Antibody Fv design against a DHHA1 domain-containing protein

The binder, an antibody Fv, covered a patch of short strands, a glycine-rich loop and a neighbouring helix on a DHHA1 domain-containing protein from Candidatus Nanohaloarchaea. None of these binders was made or assayed, so every structure and binding effect here is a computed prediction.

Target sequence: MQDEFNEVMDNYENEREIDREKMIIFFELESDFNITSSISTNMSTKTPDWIHLVIQKDEEANISARCQSGRVDLGKLMRKALPEEAVENGAEAGGHAKAAGASMDIEYLDEFKDNFTEIVD

Starting design: VH: EVQLVESGGGLIQPGGSLRLSCAASGLILSDYAMHWVRQAPGKGLEWVSVLDEDGNTAYADSVKGRFTISRNNSKNTLYLQMNSLRAEDTAIYYCARSFFGTIRSWGQGTLVTVSS VL: DIQMTQSPSSVSASVGDRVTITCRASQGIGDDLAWYQQKPGKAPQLLIYAAEDLKSGVPPRFSGSGSGTDFTLTITSLQPEDFASYYCQQTYDETYLTFGGGTKVEIK

The two are predicted to dock like this:
């Protein structure tokens, strides 16, 4: 787990996706371990005004979101960004202003990301 | 479909011990915060314990030191070991899965009666 | 501990009536509140999360409102299957769950 965490952090700068207008960083990874919360916390400390989404992908997408300054309400944004069909198929979102999460079948991830980006100011 | 099925309830004398089980299907228990919530006859809901996805545990003050929550990942089963049982522990015990504090799934419950 | 005070403890009502149940938290909890329905002899089931969001499949006659410390569950046209007990729960503290005392909705 610590070794996998270190490997992920080594690749972060090269593999992250950035929306500079909205101040959003997406970082997608594939792992057998549930490490998205640890990764998102580490990354968000350095840029507290940015929204950080760490997405663990397998058959499902598991998302950890952080925005340490609290310039947005992540819990509300994550719930609002869920595609209606995803919710009908068991997608969930929750959390608070500075830290939130979501889970959905992998097929809904791209639509979620588009929705999320659109609703962020 | 998510199903949580409790078992192991029964009649026990004060001071005795019981272990409750909650077998899960349609989800992997270790991915979620799992709770025990109890309901005394004719009373409201009372939170008992949690085992979160990181393996951290917490207990209500009324059961701390007497009850132990655990899981077996290979059996996808949650447990509540109840020791030093008291009459006030009499209740239906529910297994519950939460997501950010909201209980999204409940088991059917198992009755524990502590009586002389 | 976040204490949840729910009222009334019971209400007698007829089919078609409007029923209002209130829940108060001992501190601000934002919109971190859930409502559960429990029919006699059954486990509770989620109705509403995040104060006002209906769980999939819940009839639209159920609604939730409020934020901060004061929350309301409303049933706008009571149906026979709605005679049950209702519980609020703060979801702000994800480790220590606390529930309101419950409201029994009975047939008049």

Numbering runs sequentially along each chain, and binder residues are marked VH or VL. In the starting model, CDR-H3 lay against the target's E92 and the small residues from A93 to G101, while VL met the target's R79 on the helix and H96 in the loop. The starting design served as the first working design.

Trial 1. VH R97L+R104Y changed two CDR-H3 arginines: R97 formed a salt bridge with target E92, and R104 only grazed target E92 and A93. Relative to the working design, the pair made the predicted interaction much weaker. No reliable binding pose emerged. Losing positive charge beside the glutamate was a plausible cause, but this trial could not divide the blame.

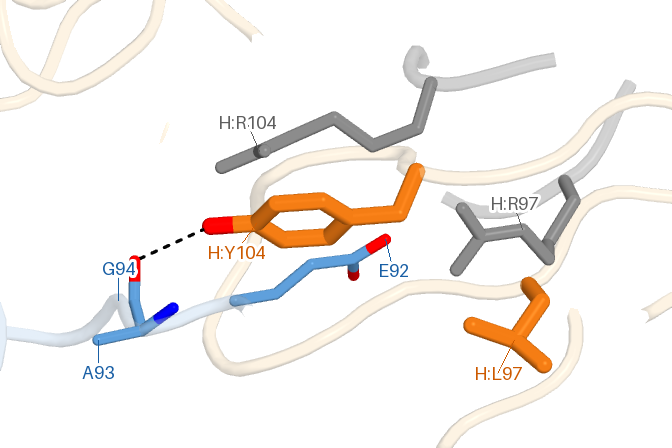
VH R97L+R104Y near target E92, A93 and G94, with old side chains in gray, new ones in orange and target residues in blue. Each close-up shows one of several predicted models, with close polar atoms joined by dashes; the text goes by what most predictions agree on, which may be fewer bonds.

Trial 2. VH F99H replaced a CDR-H3 phenylalanine that rested on target E92 and A93. With this change, the binder was predicted to hold the target far less firmly. Its placement became uncertain. Histidine is smaller and more polar, and probably covered this stretch of strand less well.

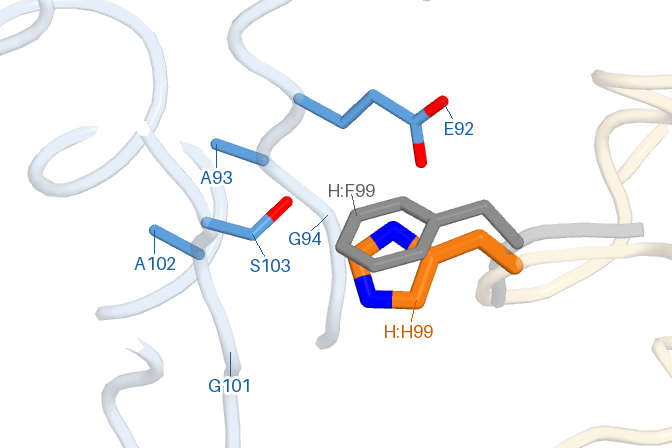
VH F99H beside target E92, A93, G94, G101, A102 and S103.

Trial 3. VH R97V changed, on its own, the arginine paired with target E92. The modelled association deteriorated sharply, and no dependable pose was found. Valine has neither the reach nor the charge to pair with a glutamate, so this result and trial 1 both suggested that the salt bridge anchored the binder.

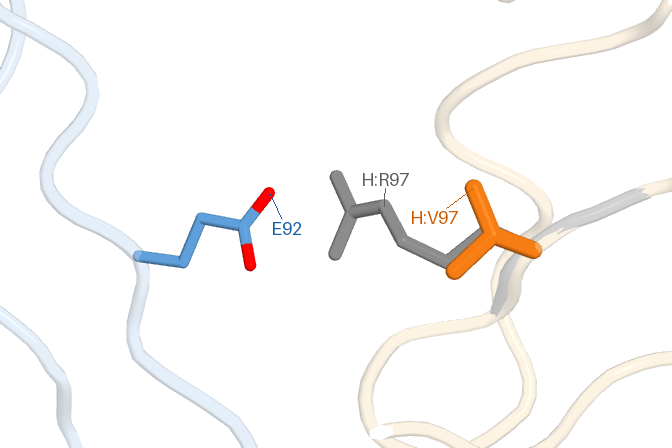
VH R97V, laid onto the earlier design's pose, with target E92.

Trial 4. VH F99L put leucine in place of the ring lying on target E92 and A93. The binder bearing it fell far below the working design in predicted binding and could not be placed with confidence. Since leucine is also hydrophobic, the site seemed to need the broad, flat, nonpolar face of phenylalanine, which neither replacement supplied.

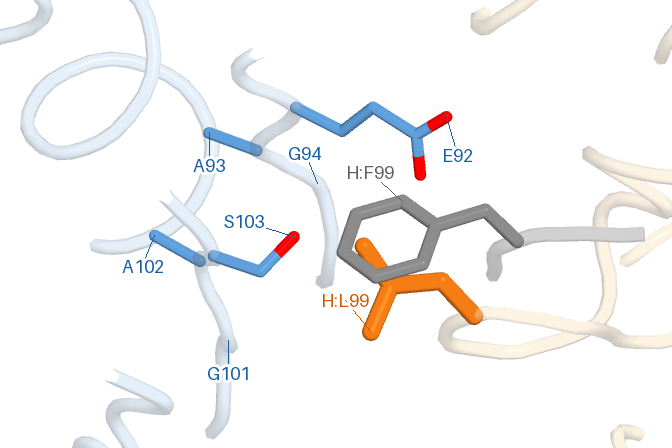
VH F99L beside target E92, A93, G94, G101, A102 and S103.

Trial 5. VL Y49R changed a framework tyrosine that leaned against target R79. Relative to the working design, it made the computed interaction much weaker. The model settled on no trustworthy pose, perhaps because the new arginine and the target's arginine repelled each other.

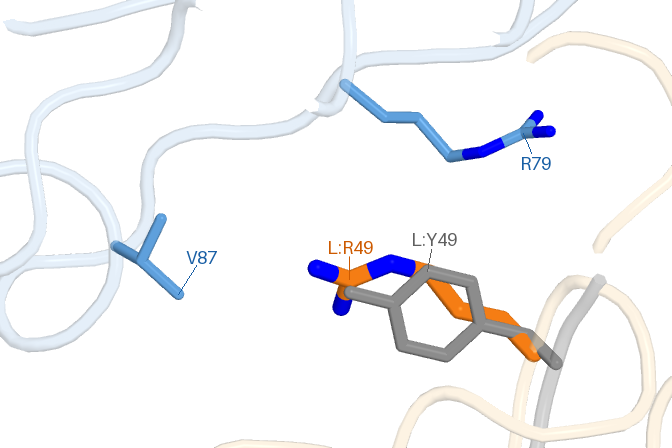
VL Y49R near target R79 and V87.

Trial 6. VH F100Y added a hydroxyl to the CDR-H3 ring covering target G94, G95, A100 and G101. With it, the binder was predicted to hold the target more firmly, and this variant became the working design. The tyrosine kept that packing and hydrogen-bonded to the backbone of target A100 and G101, while VH R104 settled against target E92. Glycine and alanine leave backbone accessible, which probably let the hydroxyl add polar contacts without disturbing the ring.

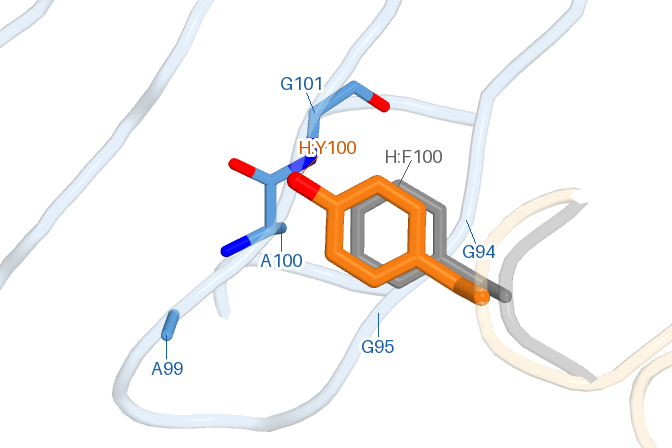
VH F100Y with target G94, G95, A99, A100 and G101.

Trial 7. VH R104H replaced an arginine that now lay against target E92 and hydrogen-bonded to the backbone of target A93. The predicted association deteriorated, and the change was dropped. Histidine still touched target E92 but lost the hydrogen bond, probably because it was too short. It would also carry little charge to complement the glutamate.

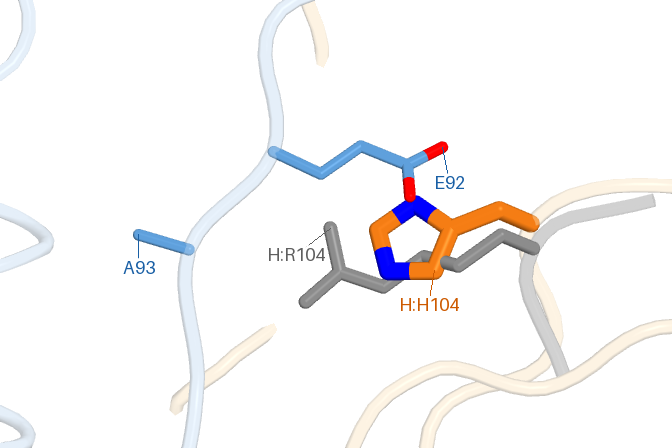
VH R104H next to target E92 and A93.

Trial 8. VH R104P changed the same arginine, with its contacts to target E92 and A93. The binder bearing it underperformed the working design in predicted binding. Proline hardly reached target E92, and VH F99 lost contact with target A102, although VL E94 gained packing on target H96. As with histidine, the missing reach and hydrogen bond were likely causes, and proline may also have reshaped the loop.

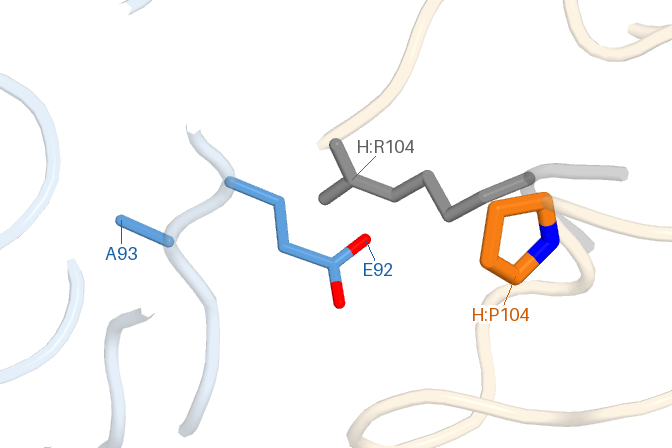
VH R104P next to target E92 and A93.

Trial 9. VL D32G removed a CDR-L1 side chain that hydrogen-bonded to target H96. This left the predicted interaction neither stronger nor weaker, and the working design kept its aspartate. Glycine made no lasting contact with the target. The bond apparently contributed little, perhaps because VL E94 also offered that histidine a partner.

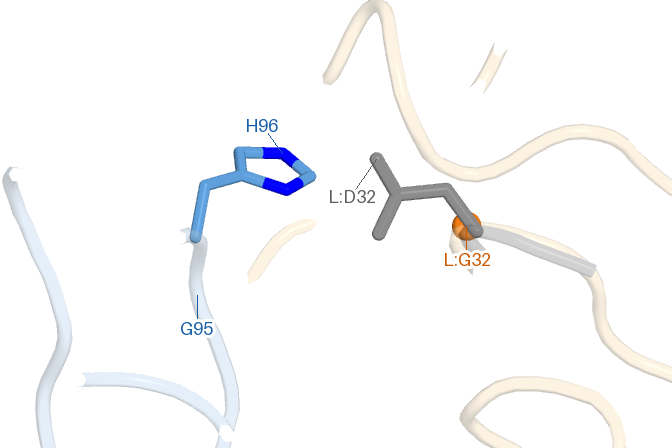
VL D32G near target G95 and H96.

Trial 10. VL Y92F took the hydroxyl off a CDR-L3 tyrosine that only brushed target H96. In the prediction, the binder held the target about as firmly as before, and the change was not kept. Phenylalanine made the same glancing contact, so the hydroxyl seemed to matter little at this edge of the interface.

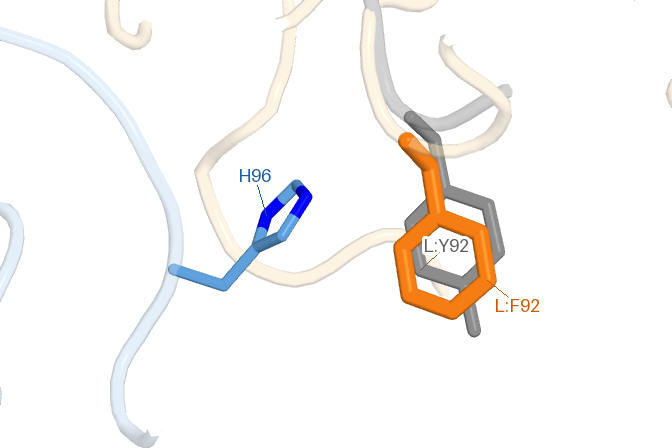
VL Y92F near target H96.

Trial 11. VL A50Y enlarged a CDR-L2 residue that sat against target R79. The modelled association held roughly steady, so alanine stayed. The tyrosine packed against target R79 and G94 and hydrogen-bonded to the backbone of target G95. These contacts did not explain why there was no gain.

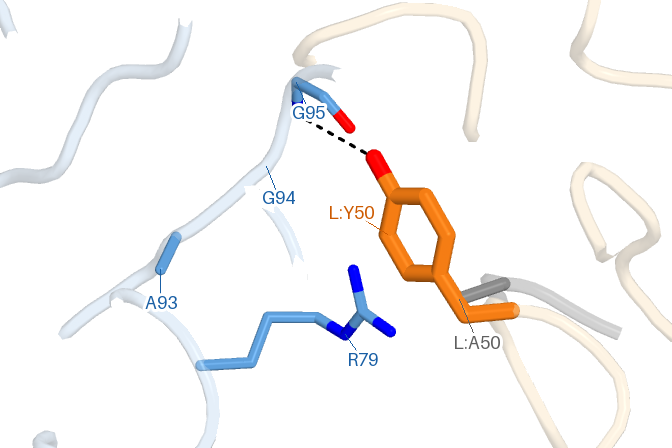
VL A50Y with target R79, A93, G94 and G95.

Trial 12. VH Y100R replaced the tyrosine that covered target G94, G95, A100 and G101 and bonded to the backbone of the last two. The binder bearing it did far worse than the working design in predicted binding, with no convincing pose. Arginine can donate hydrogen bonds, but a flexible, charged side chain was probably a poor substitute for an aromatic ring on this flat patch.

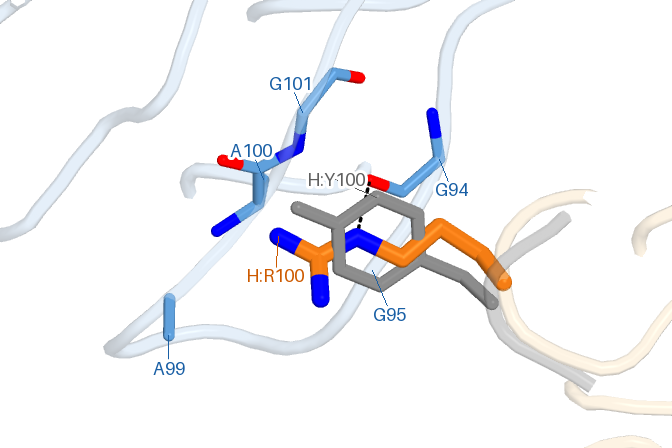
VH Y100R with target G94, G95, A99, A100 and G101.

Trial 13. VL Y49D put an acid in place of the framework tyrosine resting on target R79. Relative to the working design, it made the predicted interaction stronger, and it was carried forward. The aspartate formed a salt bridge with target R79, and VL D53 gained packing on that arginine. VL D31 lost its own bridge to target R79 and lay near the like-charged target D73, while VH R104 lost packing on target E92 and came close to target R79. A well-placed opposite charge apparently outweighed these costs, consistent with the result for arginine in trial 5.

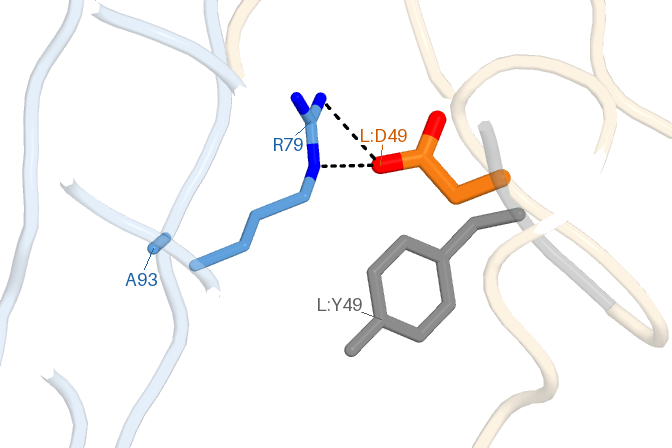
VL Y49D near target R79 and A93.

Trial 14. VH Y100W + VL D53Y changed both the tyrosine on the target's glycine-rich patch and a CDR-L2 aspartate that packed and formed a salt bridge with target R79. With the pair, the binder was predicted to hold the target more firmly, and both changes entered the working design. Tryptophan gave up the backbone hydrogen bonds but extended the packing to target H96 and A99. VL Y53 lay against target R79 without a salt bridge. Wider aromatic coverage may have helped at either site, but neither change was tried alone.

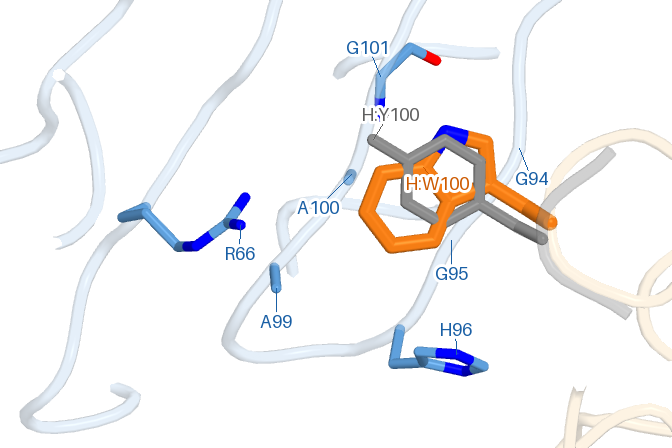
VH Y100W with target R66, G94, G95, H96, A99, A100 and G101.

Trial 15. VH W100F + VL D49T replaced the tryptophan spanning target G94 to H96 and A99 to G101, along with the aspartate paired with target R79. The computed association deteriorated greatly, and both changes were discarded. Phenylalanine no longer reached target H96 or A99, and threonine made no stable target contact. VH R104 was no longer near target R79, but any relief from repulsion evidently fell short. The smaller ring, the lost salt bridge or both could have been responsible.

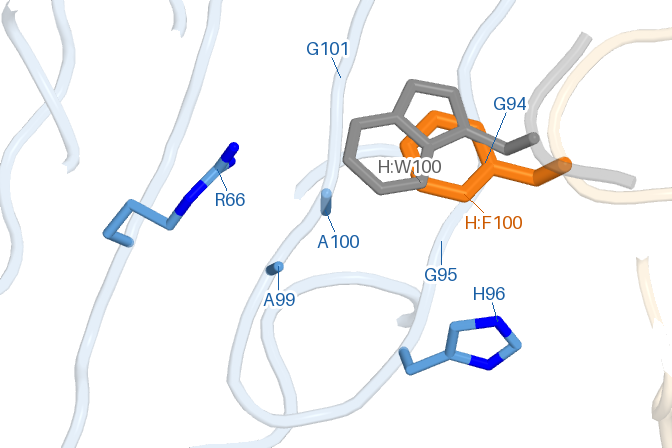
VH W100F with target R66, G94, G95, H96, A99, A100 and G101.

Trial 16. VL D49Y restored the original tyrosine in place of the aspartate bridging to target R79. The binder bearing it fell far short of the working design in predicted binding and was set aside. Tyrosine packed on target R79, VL D31 regained its bridge to that residue, and VH R104 was no longer close to it. The bridge from VL position 49 thus seemed more valuable than that from VL D31, perhaps especially once VL position 53 had lost its charge.

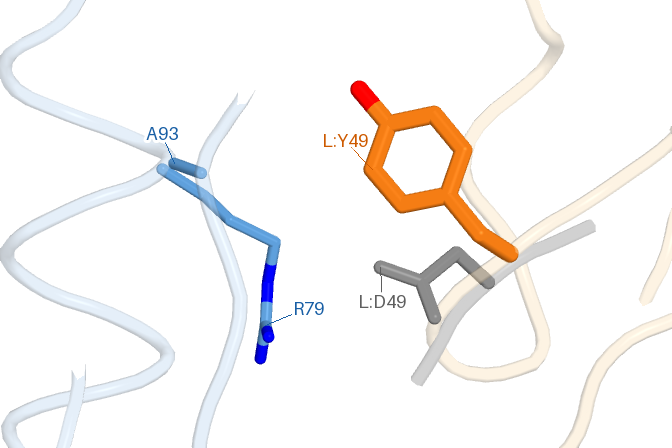
VL D49Y near target R79 and A93.

The best design overall came from trial 14 and differed from the start by VH F100W + VL Y49D + VL D53Y. Its predicted binding was far better than the start's, and its interface was modelled with confidence.

Final design: VH: EVQLVESGGGLIQPGGSLRLSCAASGLILSDYAMHWVRQAPGKGLEWVSVLDEDGNTAYADSVKGRFTISRNNSKNTLYLQMNSLRAEDTAIYYCARSFWGTIRSWGQGTLVTVSS VL: DIQMTQSPSSVSASVGDRVTITCRASQGIGDDLAWYQQKPGKAPQLLIDAAEYLKSGVPPRFSGSGSGTDFTLTITSLQPEDFASYYCQQTYDETYLTFGGGTKVEIK

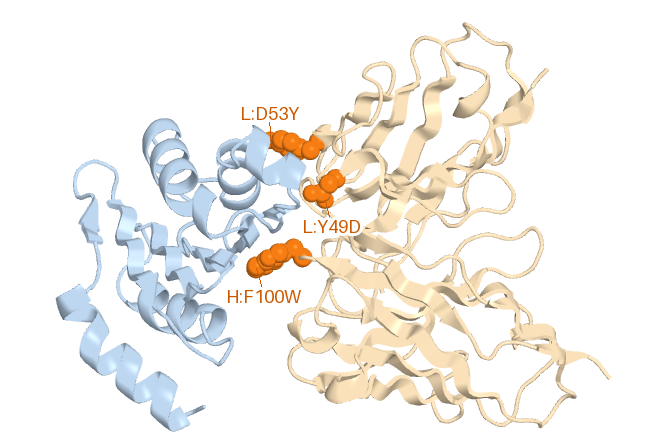
The whole final complex, with the target in pale blue, the binder in pale orange and the side chains that differ from the start as orange spheres.

The predictions favored a binder that paired charges with target E92 and R79 and laid aromatic rings over the small residues of the strands and loop. Near target E92, they favored VH R97 for its salt bridge, VH F99 for its flat nonpolar face, and VH R104 for its reach to the backbone of target A93. At VH position 100, tyrosine surpassed phenylalanine, and tryptophan belonged to the best design, though its own share was not isolated. Target R79 was best met by aspartate at VL position 49, with VL Y53 alongside under the same caveat as the tryptophan.

The predictions argued against shorter, uncharged side chains at VH positions 97 and 104, histidine or leucine at VH 99, arginine at VH 100 or VL 49, and giving up the acid at VL 49. The changes tried at VL 32, 50 and 92 made little predicted difference, even where they added or removed a hydrogen bond.